# Nanobody substitutions against a DUF433 domain-containing protein

The target is a DUF433 domain-containing protein from Chloroflexota, and the sequence used here may be a single domain of it. Its binding site spans helices and loops, mixing charged side chains with hydrophobic patches.

Target sequence: MVTVESIDLITIDPDMRGGRPCIAGTGLRVIDITMATIFHDRTPGEIASDFDVSLAEVYAALAYYYQHKAQLDQDIREQVSIAQQFKQQSLGSQHASLLS

Starting binder, a 122-residue nanobody (VHH): QLQLVESGGGLVQPGGSLRLSCAASGFKIRHEDLAWVRQPHGKGLEYIATIELVGGTKWYSDSVKGRFTISRDNAKNTLYLQMNSLKPEDTAMYYCAKTDVDTDLGEVTAYKGQGTQVTVSS

Folding the sequences together gives this model.
Amino acid sequence: MVTVESIDLITIDPDMRGGRPCIAGTGLRVIDITMATIFHDRTPGEIASDFDVSLAEVYAALAYYYQHKAQLDQDIREQVSIAQQFKQQSLGSQHASLLS
Amino acid sequence: QLQLVESGGGLVQPGGSLRLSCAASGFKIRHEDLAWVRQPHGKGLEYIATIELVGGTKWYSDSVKGRFTISRDNAKNTLYLQMNSLKPEDTAMYYCAKTDVDTDLGEVTAYKGQGTQVTVSS
């Protein structure tokens, strides 16, 4: 009989980062780890050191990414588009909510 | 408690320089996208500089590009803004903020500090 072993290092919490998958116990999204490898050529070891997380957590994030690649690639494209739109607009809204 | 505390503002002559600091507590700045925003008296908030979590990519508004430099020190959990060649129109209350672009509406900050006043006057 085959049993499935889980690696419980990635969580979804609706109150954390808009419900995006994160390394458990942190605010680091799976797509943060993915973008570090793809866009910034960081090795898993460098990422673990830079963000003060375990190598296991980095590899779990990458494994999660590849299991959900189509969805997460779409999320990355959306986040990049939003960031580019933000930078192109001089945002000076008096109505922007800032909490303190 | 999550807290951001800005400091380093003051009165300075045109052409002068100031360095603003933003000390964070209750969270690690190495896990966040961060920004400086300012509010001139009687006007709305203006995003002037950001620094991205991964790779440290920096963005500046056209109003400050070439004069201001954003940086951070993860070991001190502190964000900085070096302001050079200051002009009277840079007079404003300056805030550091976490930027959160995880929503479809592009809403950007959950927290800012109390602010630090910068006044550029001869």

Residues are numbered sequentially along each chain, not by an antibody scheme, and belong to the binder unless marked as the target's. All structures and binding outcomes here are computed, and none is measured. Each candidate carries script-chosen substitutions and is compared with the reference, the best design up to that point.

## Candidate 1: E32F+T57E+V108I+A110G

In the starting design, E32 has no steady partner, T57 grazes target H40, V108 rests on target F86, and A110 shares a backbone hydrogen bond with target L99. Predicted binding after these substitutions improves greatly, and this candidate becomes the reference.

F32 packs against target R17 and G27, and E57 forms a salt bridge with target K87. Positions 108 and 110 lose their contacts, but a shift in pose brings T50 and W59 onto target F86 and L105 onto target I82. The added packing and charge pairing plausibly outweigh the losses, though no single substitution can be credited.

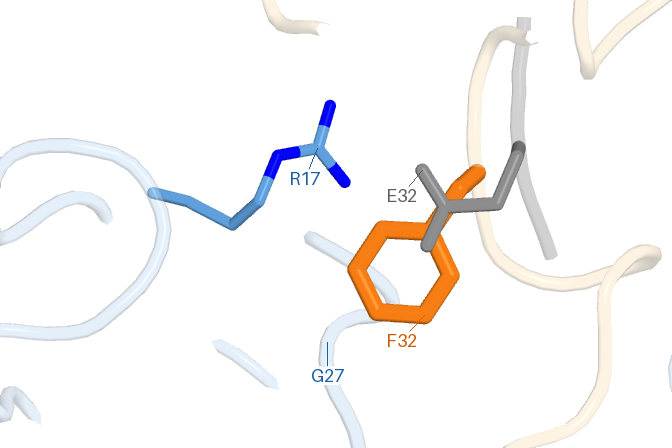
E32F beside target R17 and G27, with the old side chain gray, the new one orange and target residues blue. Dashes in these pictures mark polar contacts in a single prediction; only those that persist from model to model count as bonds in the text.

## Candidate 2: F32Q+W59E+D100K

F32 lies against target R17 and G27, and D100 forms a salt bridge with that arginine. W59 covers target F86 and K87 and hydrogen-bonds to the lysine's backbone. Given these substitutions, the binder is predicted to bind worse, so the reference stays.

Q32 only brushes target G27, E59 retains just the packing with target K87, and K100 has no steady partner. The pose shifts, and new contacts from L45, E46 and Y47 apparently cannot replace the lost aromatic surfaces and salt bridge.

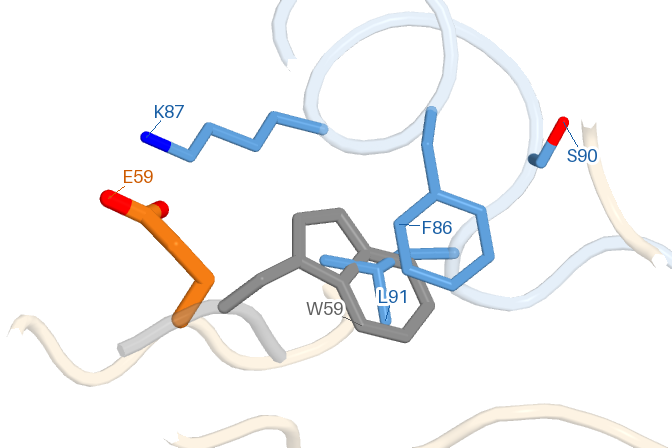
W59E with target F86, K87, S90 and L91.

## Candidate 3: D100R

This substitution reverses the charge of D100, which pairs with target R17. The change decreases predicted affinity and is dropped.

R100 makes no lasting contact, and Y47 and T50 lose their packing on target A96 and F86, respectively. Neither lysine nor arginine finds a partner at position 100, suggesting that the nearby target arginine calls for a negative charge.

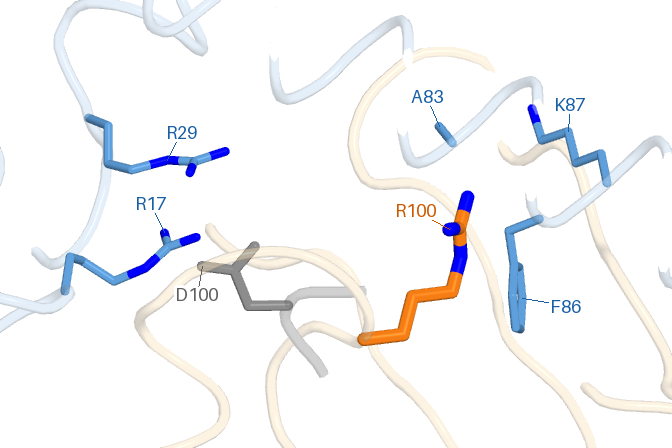
D100R with target R17, R29, A83, F86 and K87.

## Candidate 4: H31R

H31 nestles against target T26, L28 and F51 and hydrogen-bonds to the phenylalanine's backbone. With H31R, affinity is expected to decrease, so the histidine stays.

R31 hydrogen-bonds to the backbone of target F51 and D52 but no longer packs against the phenylalanine. The pose shifts, separating F32 from target R17 and L105 from target I82. A compact ring probably fits this largely hydrophobic patch better than a long, charged chain.

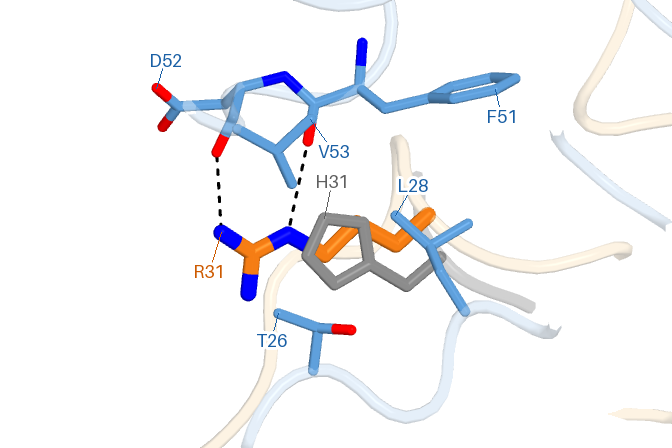
H31R with target T26, L28, F51 and D52.

## Candidate 5: D102A

D102 forms a salt bridge with target R29 and leans on target Q79. The prediction for D102A is that binding is essentially flat, and the reference is unchanged.

A102 still touches target Q79 but cannot form the salt bridge. That pairing seems to add little here, perhaps because its attraction barely repays the cost of stripping water from the charges.

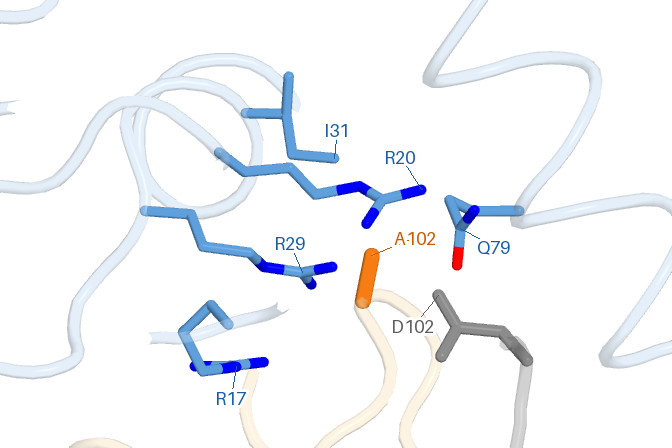
D102A near target R20, R29 and Q79, with the old binder overlaid on the new pose.

## Candidate 6: R30S+V101I+E107K

R30 lies along target F51 and D52 and hydrogen-bonds to the backbone of target D50. V101 touches target F86, while E107 has no steady partner. Modelled binding after these substitutions improves, and all three enter the reference.

The pose shifts, with S30 only skimming target D50 and F51, I101 still on target F86, and K107 unengaged. The larger isoleucine may fill the hydrophobic space better, but the contacts do not clearly explain the gain.

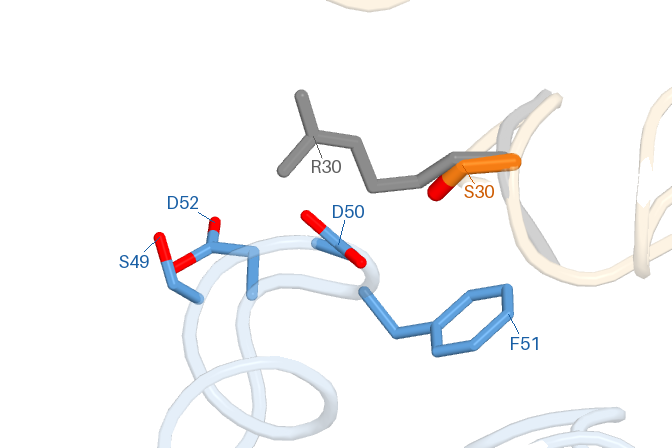
R30S with target S49, D50, F51 and D52.

## Candidate 7: H31I+F32I+D33Q+W59K

H31 contacts target R17, T26, L28 and F51, F32 meets target R17 and G27, and W59 covers target F86 and K87. D33 has no stable contact. With these substitutions, the binder is expected to bind far worse, and none is kept.

The model finds no reliable placement for this binder, so new contacts cannot be assigned. Removing several interface rings at once is a plausible cause.

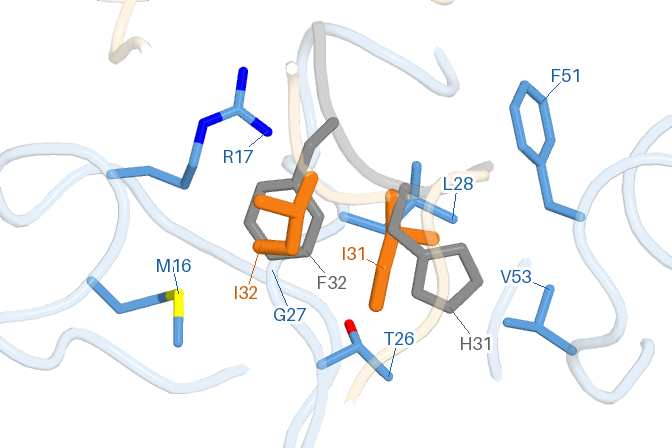
H31I+F32I overlaid on the reference pose, near target R17, T26, G27, L28 and F51.

## Candidate 8: E52S+I101L+G106E

E52 forms a salt bridge with target K87, I101 rests on target F86, and G106 has no steady contact. The combined change lowers computed affinity, and the reference holds.

S52 and E106 find no partner, and L101 only grazes target Q79, I82 and F86. W59 also loses its hydrogen bond to the backbone of target K87. A looser hold on that lysine, the differently branched leucine and the loss of glycine could each contribute.

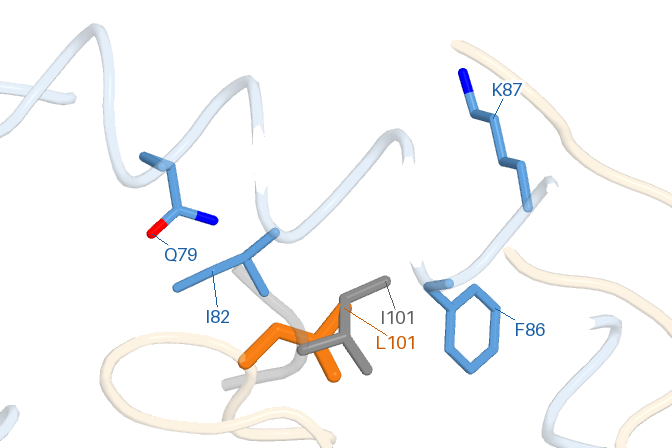
I101L with target Q79, I82, F86 and K87.

## Candidate 9: T50W+D100M+I101F+K107Y

T50 and I101 both touch target F86, D100 pairs with target R17 and R20, and K107 is unengaged. With these substitutions, affinity is predicted to fall sharply, so they are discarded.

No dependable pose emerges. Methionine cannot keep the salt bridges, and large rings at both 50 and 101 may crowd target F86.

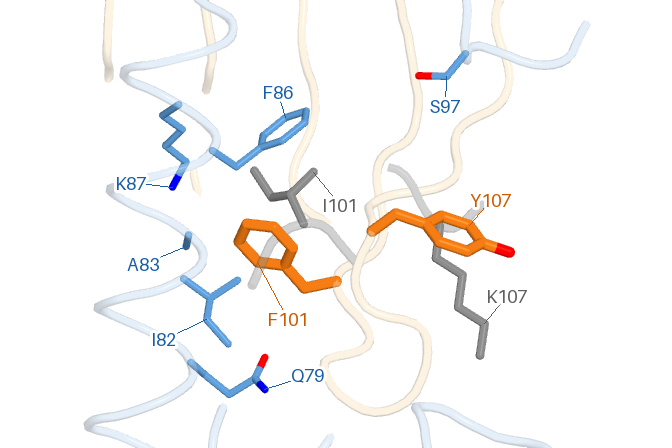
I101F+K107Y with target Q79, I82, A83, F86 and S97.

## Candidate 10: S30D+E52Q+W59Y

S30 lightly touches target D50 and F51, E52 pairs with target K87, and W59 lies over target F86 and K87. The computed call is that binding is far down, and the reference stays.

The binder's placement is too uncertain to read contacts from. On chemical grounds, D30 may repel target D50 and D52, Q52 lacks the charge for a salt bridge, and Y59 offers less surface than tryptophan.

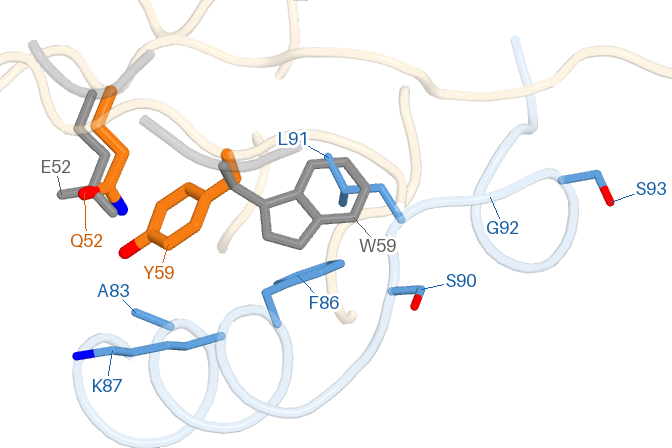
E52Q+W59Y with target A83, F86, K87, S90 and L91.

## Candidate 11: H31Y+E57Y+L105F

H31 packs against target T26, L28 and F51, with hydrogen bonds to target R17 and F51. E57 pairs with target K87, and L105 touches target I82 and L91. Predicted binding after these substitutions deteriorates greatly, and they are not kept.

In a shifted pose, Y31 meets target T26, G27 and L28 but loses target F51 and the histidine's hydrogen bonds. Y57 trades its salt bridge for packing and a hydrogen bond with target H40, F105 sits on target I82 and F86, and K28 loses contacts with target D52. The new rings all find partners, but apparently displace more valuable interactions.

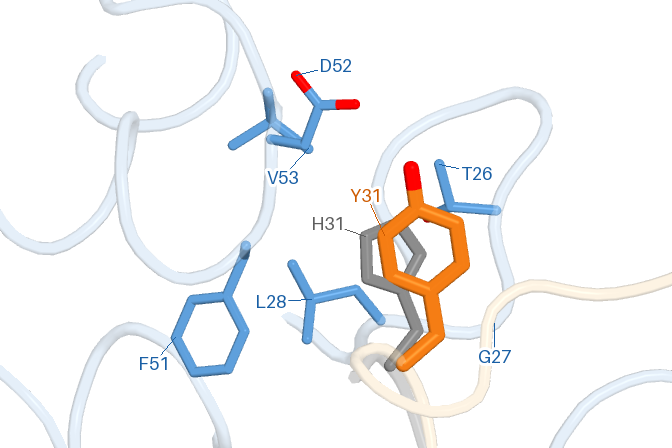
H31Y with target T26, G27, L28 and F51.

## Candidate 12: E52D+W59M+T103E+G106I

E52 and W59 both hold target K87, and W59 also covers target F86. T103 hydrogen-bonds to target R20 and touches target Q79, while G106 has no regular partner. Given this set, the binder is predicted to bind far worse, leaving the reference in place.

The model settles on no convincing pose. The shorter D52 may fall short of target K87, and M59 lacks a broad ring, but the other substitutions could matter as much.

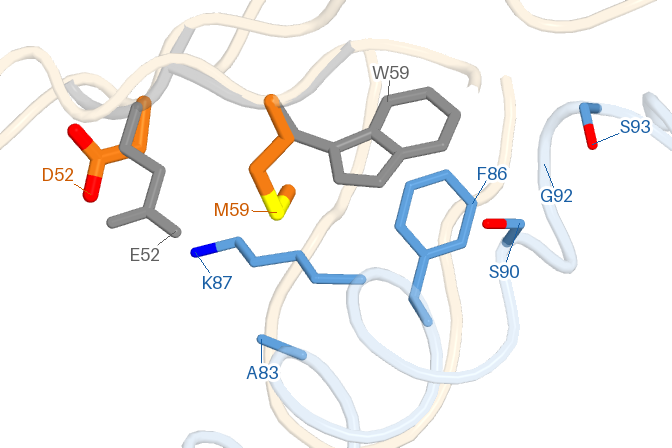
E52D+W59M overlaid on the reference pose, near target A83, F86, K87 and S90.

## Candidate 13: S30R

S30, which skims target D50 and F51, returns to the original arginine. The change leaves predicted affinity about the same, so serine stays.

R30 regains its packing against target F51 and D52, while K28 stops packing against that aspartate, and the effects may cancel. This suggests that R30S did not drive the gain in candidate 6.

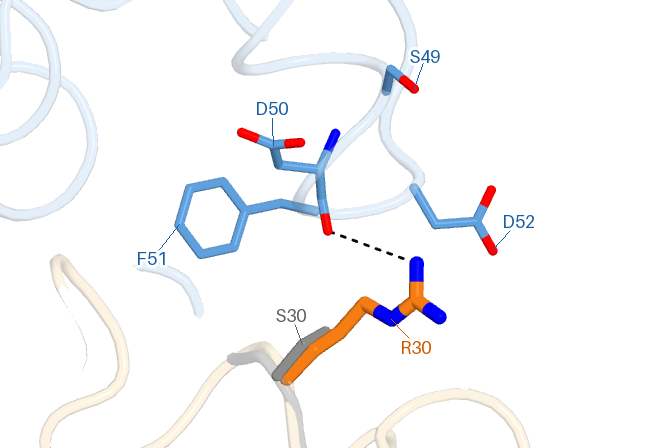
S30R with target S49, D50, F51 and D52.

## Candidate 14: F32E+E52N+D102G+T103N

F32 rests on target R17 and G27, and E52 pairs with target K87. D102 forms salt bridges with target R20 and R29, T103 hydrogen-bonds to target R20, and both touch target Q79. With these substitutions, affinity is expected to drop steeply, and the reference is retained.

E32 and N52 have no steady partners, and G102 and N103 only brush the surface around target R20. H31 and T50 also lose packing on target F51 and F86, respectively. D33 gains a salt bridge with target R17, which seems too little to offset such widespread losses.

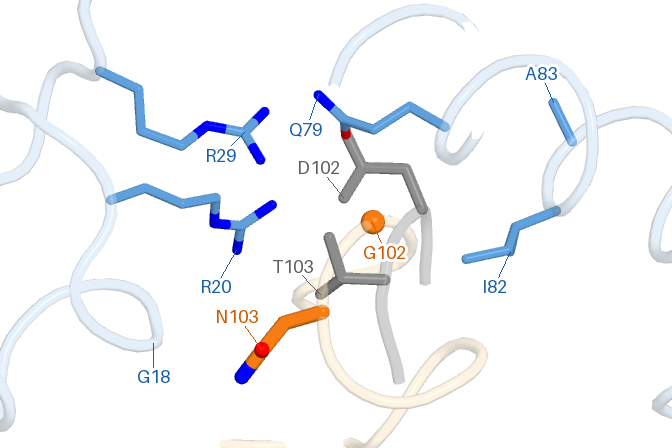
D102G+T103N with target G18, R20, R29, Q79 and I82.

## Candidate 15: K107E

K107, which has no lasting contact with the target, returns to the original glutamate. The prediction for K107E is that binding is up, and this candidate becomes the reference.

E107 packs against target L98, A97 reaches target L99, and I101 moves from target F86 to target Q79 and I82. The glutamate forms no salt bridge with the target, so the benefit may come from this rearranged packing. With candidate 13, the result points to V101I as the useful part of candidate 6, although it is never tested alone.

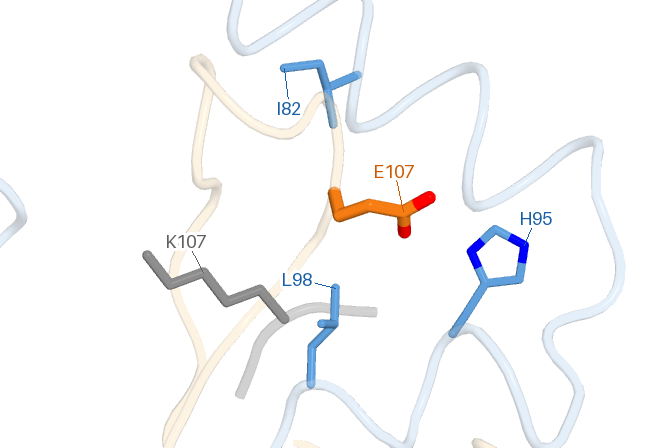
K107E near target I82, H95 and L98, with the old binder overlaid on the new pose.

## Candidate 16: S30I+F32E+V54I+E107K

S30 grazes target D50 and F51, and F32 lies on target R17 and G27. V54 sits against target D32, A36 and H40, and E107 touches target L98. Computed binding after these substitutions deteriorates greatly, so none carries forward.

I30 and I54 both pack against target F51, and D33 pairs with target R17 and R29. However, E32 makes only glancing contact, K107 leaves target L98, and D100 loses its salt bridge with target R20. E107K undoes the previous gain, and losing the F32 ring probably adds to the cost.

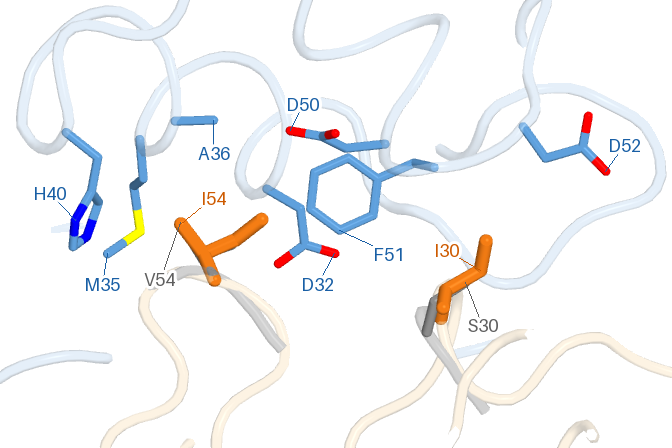
S30I+V54I with target D32, A36, H40, D50 and F51.

## Candidate 17: G106E

G106 makes only faint contact with target I82. The change to glutamate greatly decreases predicted affinity, and glycine stays.

E106 gains no steady partner, while I101 and T103 lose target I82 and I108 loses target F86. Glycine may allow a loop conformation that positions these neighbours. Candidates 8 and 12, which replace it alongside other residues, are consistent with that reading.

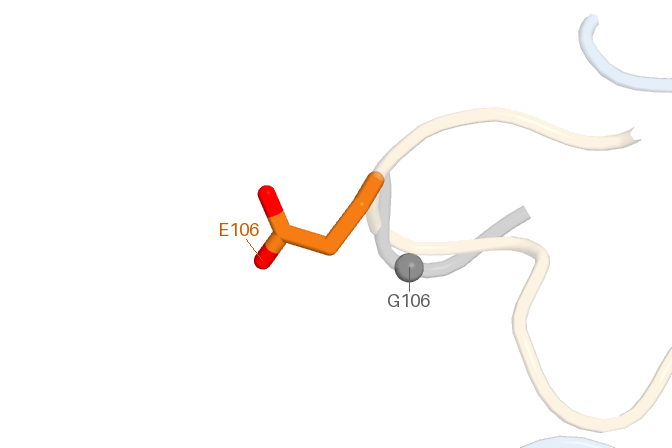
G106E, with the old binder overlaid on the new pose.

## The resulting design and what the predictions favor

The best design is candidate 15, which differs from the start by R30S+E32F+T57E+V101I+V108I+A110G. It is predicted to bind far better than the starting nanobody, with a confidently modelled interface.

Final sequence: QLQLVESGGGLVQPGGSLRLSCAASGFKISHFDLAWVRQPHGKGLEYIATIELVGGEKWYSDSVKGRFTISRDNAKNTLYLQMNSLKPEDTAMYYCAKTDIDTDLGEITGYKGQGTQVTVSS

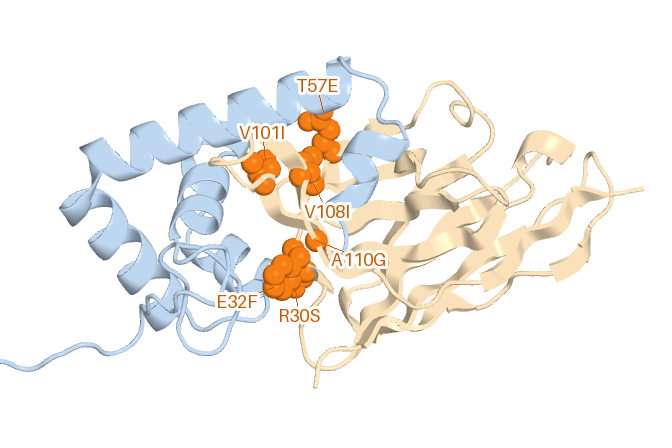
The final complex, with the target pale blue, the binder pale orange and side chains that differ from the start as orange spheres.

The predictions favor acidic side chains facing the target's basic patches: D100 against target R17, R20 and R29, and E52 and E57 against target K87. K28 supplies the opposite charge for target D52. They also favor particular rings, with H31 against target T26, L28 and F51, F32 over target R17 and G27, and W59 across target F86 and K87. Single substitutions support H31 and D100, while the evidence for positions 32, 52, 57 and 59 comes from combined changes.

Packing completes the modelled interface. L53 and V54 lie near target D32, I101 meets the target helix around I82, Y47, T50 and I108 surround target F86, and E107 rests on target L98. Position 30 accepts serine or arginine, and position 102 tolerates alanine in the background tested.

The predictions disfavor a positive charge at 100, lysine at 107, replacing the rings at 31, 32 and 59, and adding several bulky residues around target F86 at once. They also favor keeping G106, which hardly touches the target but appears to let its loop do so.